Nanobody mutations at an interface with a Pseudomonas HigA antidote protein

The target was the addiction module antidote protein, HigA family, from Pseudomonas: MKTNGMRPVHPGEVLHEEFLLELGITPTTLARALKVSVPTVNDIIRERRDVSADMAIRLARYFGTSADFWMNLQSACALATAYAANGEQIVHEVEPLAGRG

The starting nanobody, numbered sequentially rather than by an antibody scheme, was: EVQLVESGGGVVQPGGSLRLSCAASGFRVQFYAMYWYRQAAGIERELIAYIDQDGNTNYVDSVKGRFTISRDNSENTMYLQMNSLRAEDTGLYYCARLRPGYIPTETDPDAMSHWGQGTLVTVSS

The two are predicted to dock like this:
Amino acid sequence: MKTNGMRPVHPGEVLHEEFLLELGITPTTLARALKVSVPTVNDIIRERRDVSADMAIRLARYFGTSADFWMNLQSACALATAYAANGEQIVHEVEPLAGRG
Amino acid sequence: EVQLVESGGGVVQPGGSLRLSCAASGFRVQFYAMYWYRQAAGIERELIAYIDQDGNTNYVDSVKGRFTISRDNSENTMYLQMNSLRAEDTGLYYCARLRPGYIPTETDPDAMSHWGQGTLVTVSS
């Protein structure tokens, strides 16, 4: 989903499509290089697991990005997901401070 | 297939302005460090500017204050706004994408995974 109605990009999609496929690196090779379990990498790629701060630091070190790059992707994705799931409920339940008499 | 296509070059008088575009396909520009280089006749390509994955920009001293690098993620396009152009700015302008695994401060042309074809800028009176 693009900014004009597309879904937010999960960091696992970016990792898989923009890094692993580009470099010809398998999830198994990546897990070994990052010193994490293969299931951890696979779950991130399959968008079943969030990128933690620890993982962001490992990815940044390995791929030459900042750690913030990965954390910002994760944060944007998590927020968009929460809005889609709970946004209307939250607006109903939580009154803005300025709206109280 | 990854492709980079520059456009916007042309002939302009000293003091004039041009905006170059680098249209990308096969990847999403916001996830890569992207670079502008130029090549004058008989000289190796030289760095002009880059924009990293976080949107931070950097410029060589000779273009600071005159050139602005930017990108539009929805258009998948990087730009170079060139103001106050000088004869010394004449050359073939290339955009490039950094190879994943290199840090954005890496400016060696050999660290670039892909290059555009170049767009010619001629500054003459």

All structures and effects on binding described here were computed, not measured.

1. G101L, in the nanobody's CDR3, lowered predicted affinity relative to the starting design. G101 had formed a backbone-to-backbone hydrogen bond with target F63, whereas the leucine variant could not be placed reliably on the target. Glycine fits tight spaces and adopts backbone angles that other residues resist, so a side chain may have hindered this close approach. The starting design remained the running best.

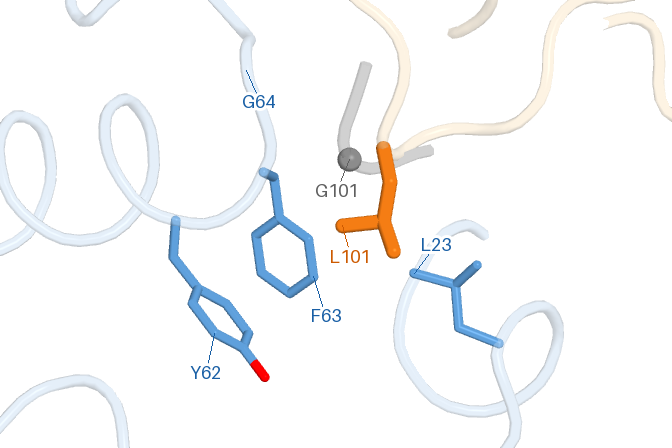
G101L is shown with target L23, Y62, F63 and G64, with the old side chain in gray, the new one in orange and target residues in blue. Here and below, any dashes link polar atoms that lie close in one sampled model; only those that persist from model to model count as bonds in the text.

2. R97K+G101F, both in CDR3, was far inferior by the score. R97 had made a salt bridge with target E22, and G101 had bonded to the backbone of target F63, but the variant had no dependable binding geometry. Lysine kept the charge without arginine's forked hydrogen-bonding group, while phenylalanine added considerable bulk. Either mutation could have been responsible, and neither was kept.

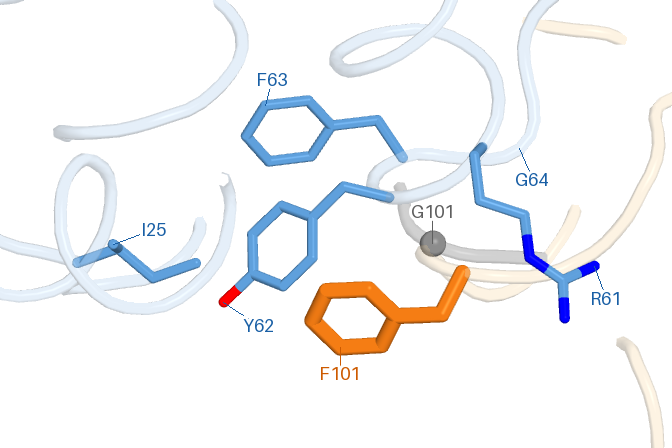
G101F is shown with target I25, R61, Y62, F63 and G64.

3. With R28M+G101F, predicted affinity fell sharply. In CDR1, R28 had formed salt bridges with E13, E17 and E18, an acidic patch on a target helix. Neutral methionine could not supply that charge pairing, and the new complex was too uncertain to inspect. Because the CDR3 glycine was also replaced, the loss could not be assigned to R28M alone, and the pair was dropped.

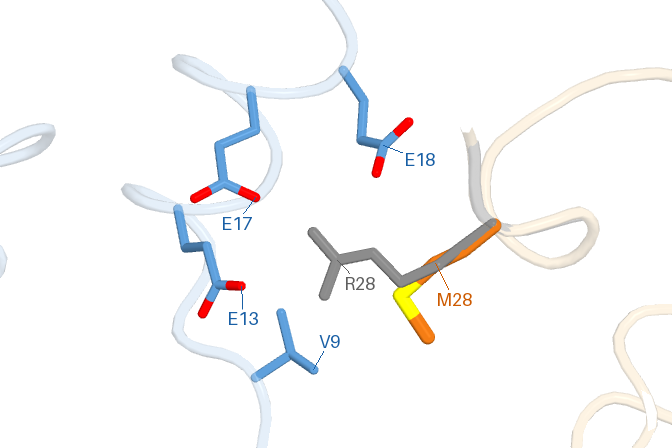
R28M is laid onto the earlier design's pose beside target V9, E13, E17 and E18.

4. D54L, in CDR2, was predicted to destabilize the complex greatly. D54 had hydrogen-bonded to S66 in a target loop, which a leucine side chain cannot do. No trustworthy arrangement emerged for the variant, but the size of the loss suggested that this polar contact mattered. Aspartate stayed.

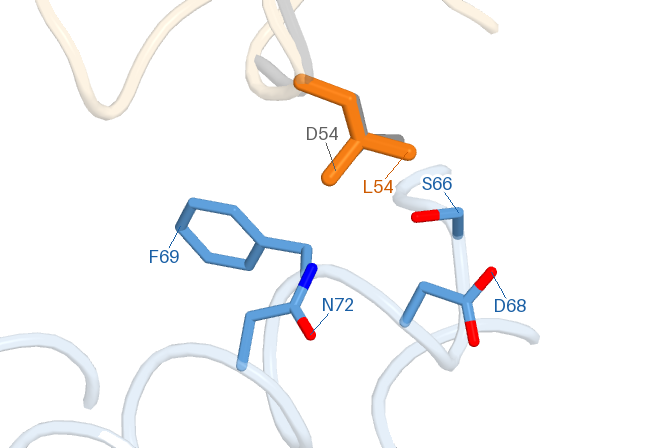
D54L is laid onto the earlier design's pose beside target S66, D68, F69 and N72.

5. Predicted affinity decreased with R28K. Arginine had bridged target E13, E17 and E18, and with lysine the nanobody's placement became uncertain. Positive charge alone was apparently insufficient: arginine's broad guanidinium group can engage several carboxylates more readily than lysine's single amine. The running best was unchanged.

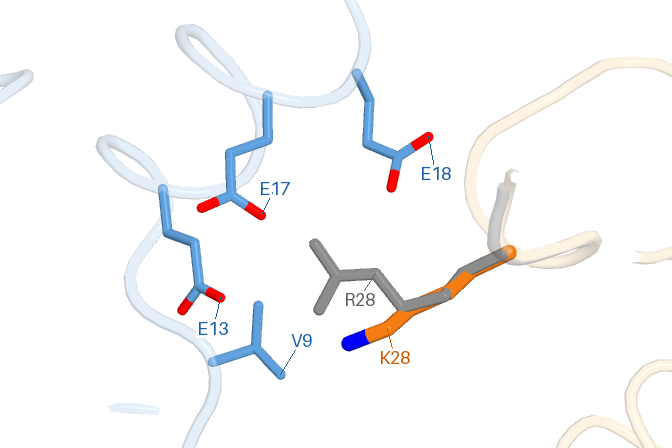
R28K is shown with target V9, E13, E17 and E18.

6. F31R+I103T made the modelled interface deteriorate severely. F31, in CDR1, had nestled against target V9, V14, E18, F69 and L73, a largely hydrophobic surface, while I103 in CDR3 had rested on target G64. Putting a charge in place of the well-packed ring seemed the likelier problem, although the mutations were not separated and the variant's contacts could not be established. Both were discarded.

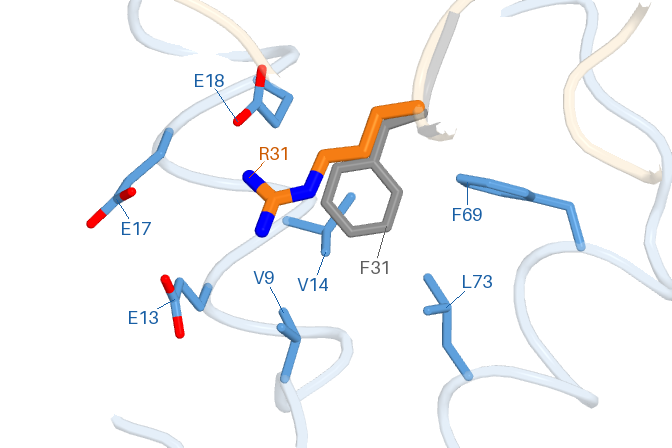
F31R is laid onto the earlier design's pose among target V9, E13, V14, E17, E18, F69 and L73.

7. I103R+T107P, both in CDR3, raised predicted affinity. The contacts did not explain why. Position 103 exchanged packing on target G64 for a place near target R61, where like charges would ordinarily repel, and position 107 had no consistent contact before or after. Proline may have stiffened the loop in a useful shape, but neither mutation was tested alone. Both were carried forward in the new running best.

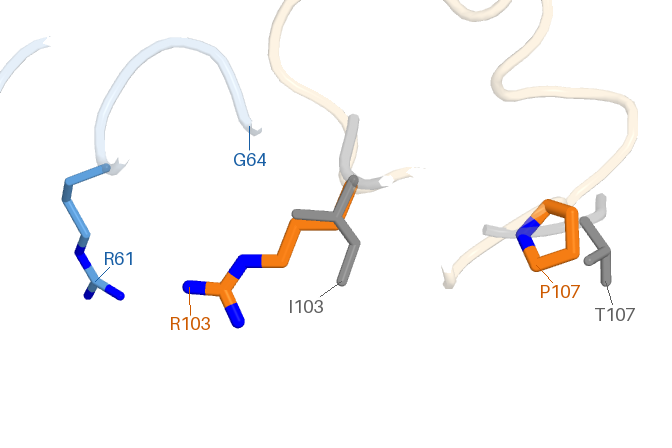
I103R+T107P is shown with target R61 and G64.

8. Y32R+P100E brought a large decrease in predicted affinity. In CDR1, Y32 had lain against target E18 and hydrogen-bonded to both its side chain and its backbone. In CDR3, P100 had touched the hydrophobic target residues F19 and L23. The variant yielded no reliable complex. Glutamate probably suited that greasy patch poorly, especially with target E22 nearby, though losing the tyrosine may also have contributed. Neither mutation was retained.

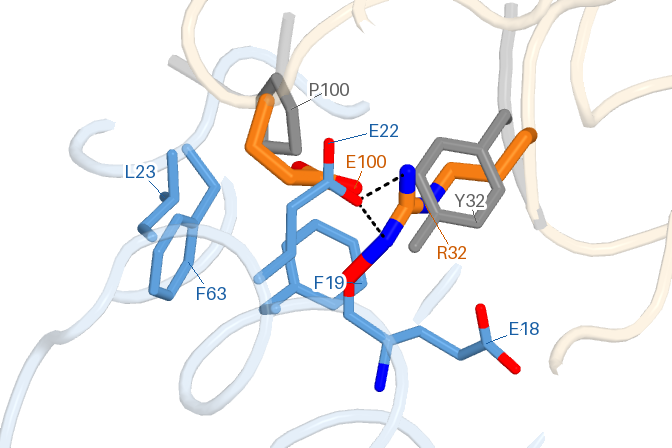
Y32R+P100E is shown with target E18, F19, E22, L23 and F63.

9. Q53G, in CDR2, was inferior to the running best by the score. Glutamine had packed against target F69, which glycine only grazed. Elsewhere, nanobody D54 gained contact with target F69 and nanobody R103 with target G64, but these evidently did not compensate. Even a polar side chain can provide useful packing, and its removal may also have loosened the loop. Q53 was kept.

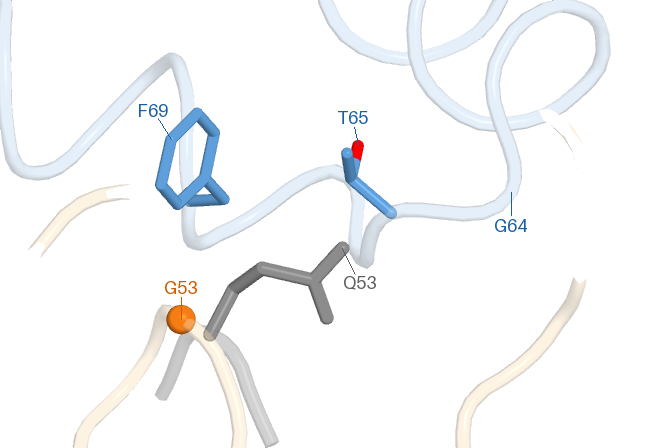
Q53G is shown with target G64, T65 and F69.

10. The modelled interface deteriorated with G101H. Histidine reached target L23, but the backbone hydrogen bond to target F63 disappeared. Together with G101L, this suggested that the close backbone approach allowed by glycine was worth more than the contact a larger residue could add. Glycine remained in the running best.

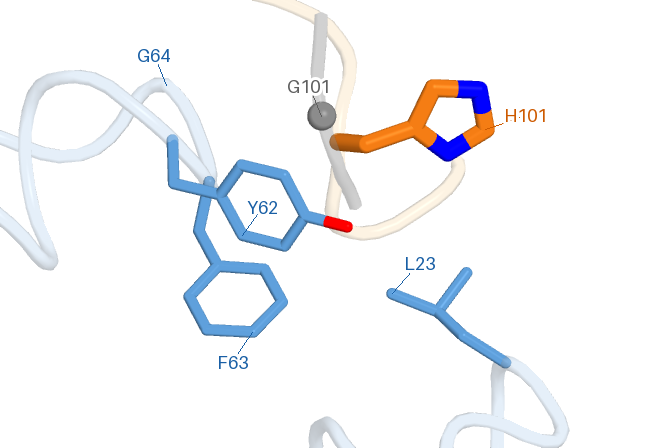
G101H is shown with target L23, Y62, F63 and G64.

11. P100I was predicted to stabilize the complex. Where proline had contacted target F19 and L23, isoleucine kept both and extended to target E22 and F63. Nanobody D54 also gained packing against target F69. The larger, branched hydrocarbon probably filled this mostly nonpolar patch more completely, and P100I joined I103R+T107P in the running best.

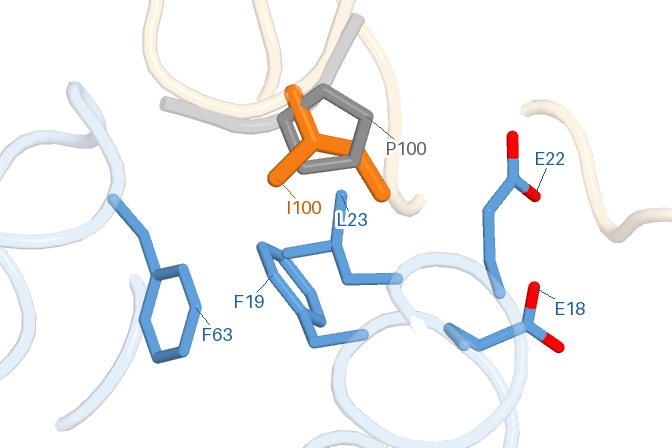
P100I is shown with target E18, F19, E22, L23 and F63.

12. Predicted affinity fell steeply with F31Y+R97Y. In the running best, F31 had sat against target V9, V14, E18 and F69, and R97 had paired with target E22. The variant added a hydroxyl at a largely hydrophobic contact and removed the positive partner of a salt bridge. Its binding mode was unresolved, and this comparison could not divide the cost between the mutations. The pair was set aside.

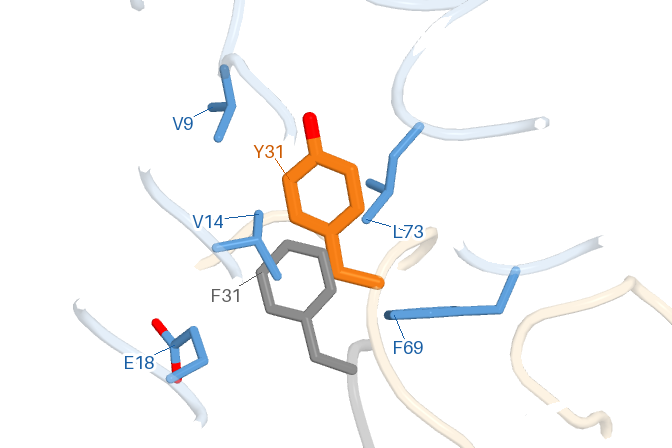
F31Y is shown with target V9, V14, E18, F69 and L73.

13. R97Y alone was also far inferior by the score, and was not kept. Tyrosine could not reproduce the salt bridge to target E22, and again no convincing complex emerged, pointing to that charge pair as an important anchor. Since R97Y was enough for a large loss, the preceding variant said little about whether F31Y itself was tolerated.

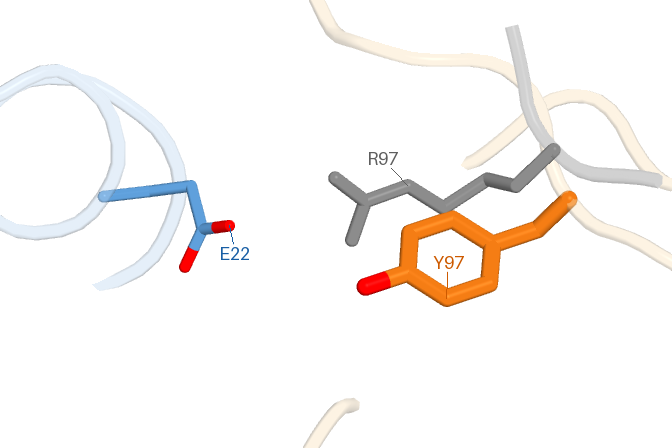
R97Y is shown with target E22.

14. I100V decreased predicted affinity. Valine preserved the contacts with target F19 and L23 but lost those with E22 and F63, leaving the same partners that proline had just before P100I. Valine is branched and hydrophobic like isoleucine but has one carbon fewer, so reach appeared to be what set isoleucine apart from both smaller residues. I100 stayed.

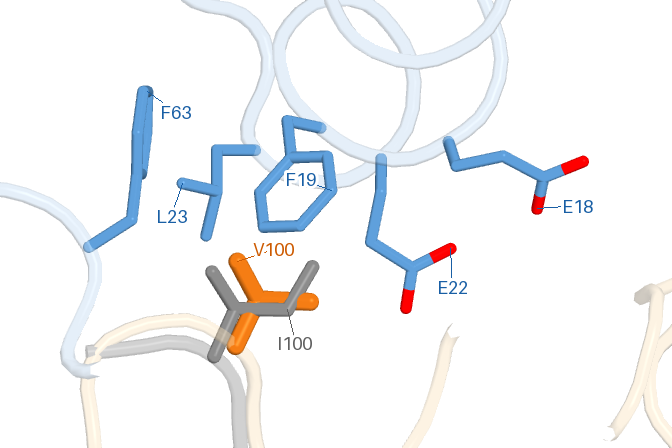
I100V is shown with target E18, F19, E22, L23 and F63.

15. D54I was predicted to destabilize the complex. Aspartate had hydrogen-bonded to target S66 and the backbone of target F69, while also packing against F69. Isoleucine touched target D68 and F69 but made neither bond, and added contact between nanobody F31 and target L73 did not offset the change. As with D54L, hydrophobic bulk seemed a poor substitute for hydrogen bonding, and D54 was retained.

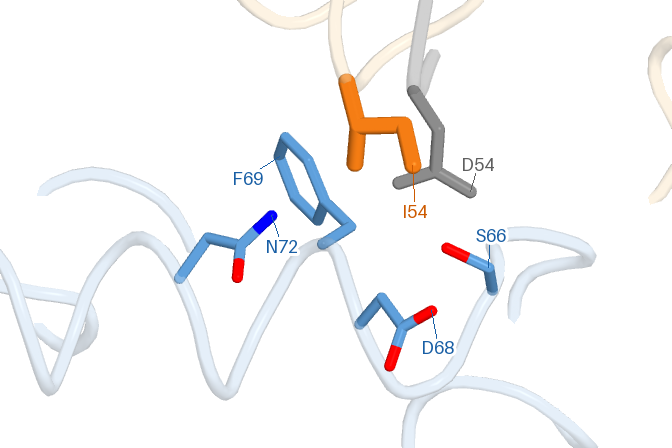
D54I is shown with target S66, D68, F69 and N72.

16. With Y32H, the modelled interface improved. Histidine kept a hydrogen bond to target E18 but gave up tyrosine's packing on that residue and the bond to its backbone. Meanwhile, nanobody F31 gained contact with target L73, and nanobody Q53 with target T65. The smaller ring may have let CDR1 and CDR2 settle more closely, since the contacts at position 32 alone did not account for the gain. Y32H was carried forward.

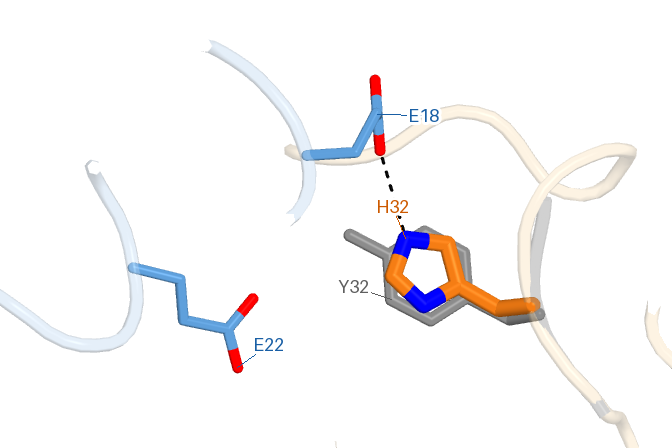
Y32H is shown with target E18 and E22.

The best design overall carried Y32H+P100I+I103R+T107P, was far superior to the start by the score, and had a confidently predicted interface. Its sequence was: EVQLVESGGGVVQPGGSLRLSCAASGFRVQFHAMYWYRQAAGIERELIAYIDQDGNTNYVDSVKGRFTISRDNSENTMYLQMNSLRAEDTGLYYCARLRIGYRPTEPDPDAMSHWGQGTLVTVSS

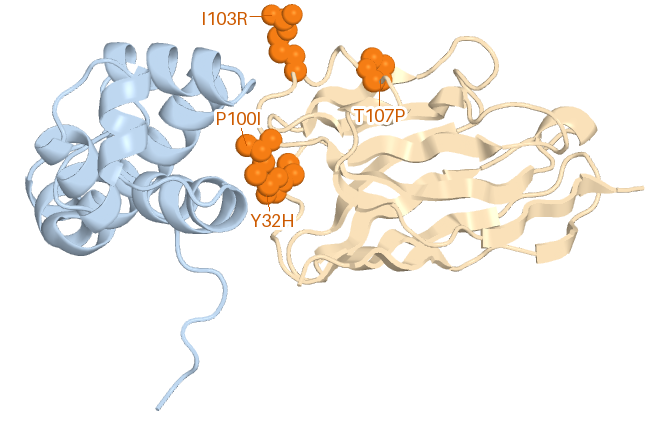
The whole final complex is shown with the target in pale blue, the nanobody in pale orange and the side chains that differ from the start as orange spheres.

Against this target, the predictions favored a binder that matched both the acidic helix and the hydrophobic surfaces beside it. For the acidic residues, they preferred arginine at nanobody position 28, facing target E13, E17 and E18, and at 97, facing target E22, with histidine over tyrosine at 32 bonding to target E18. For the hydrophobic surfaces, they favored isoleucine at 100, long enough to span target F19, L23 and F63. Nanobody F31 covered target V14, F69 and L73, although it was never mutated alone.

Around target residues 63 to 69, the predictions favored glycine at nanobody position 101 for its backbone bond, glutamine at 53 for packing and aspartate at 54 for hydrogen bonding. Nanobody R103 and P107 were supported only as a pair, for no clear structural reason. The changes to avoid, by these predictions, were lysine at 28, tyrosine at 97, glycine at 53, hydrophobic replacements at 54, a shorter side chain at 100 and bulk at 101.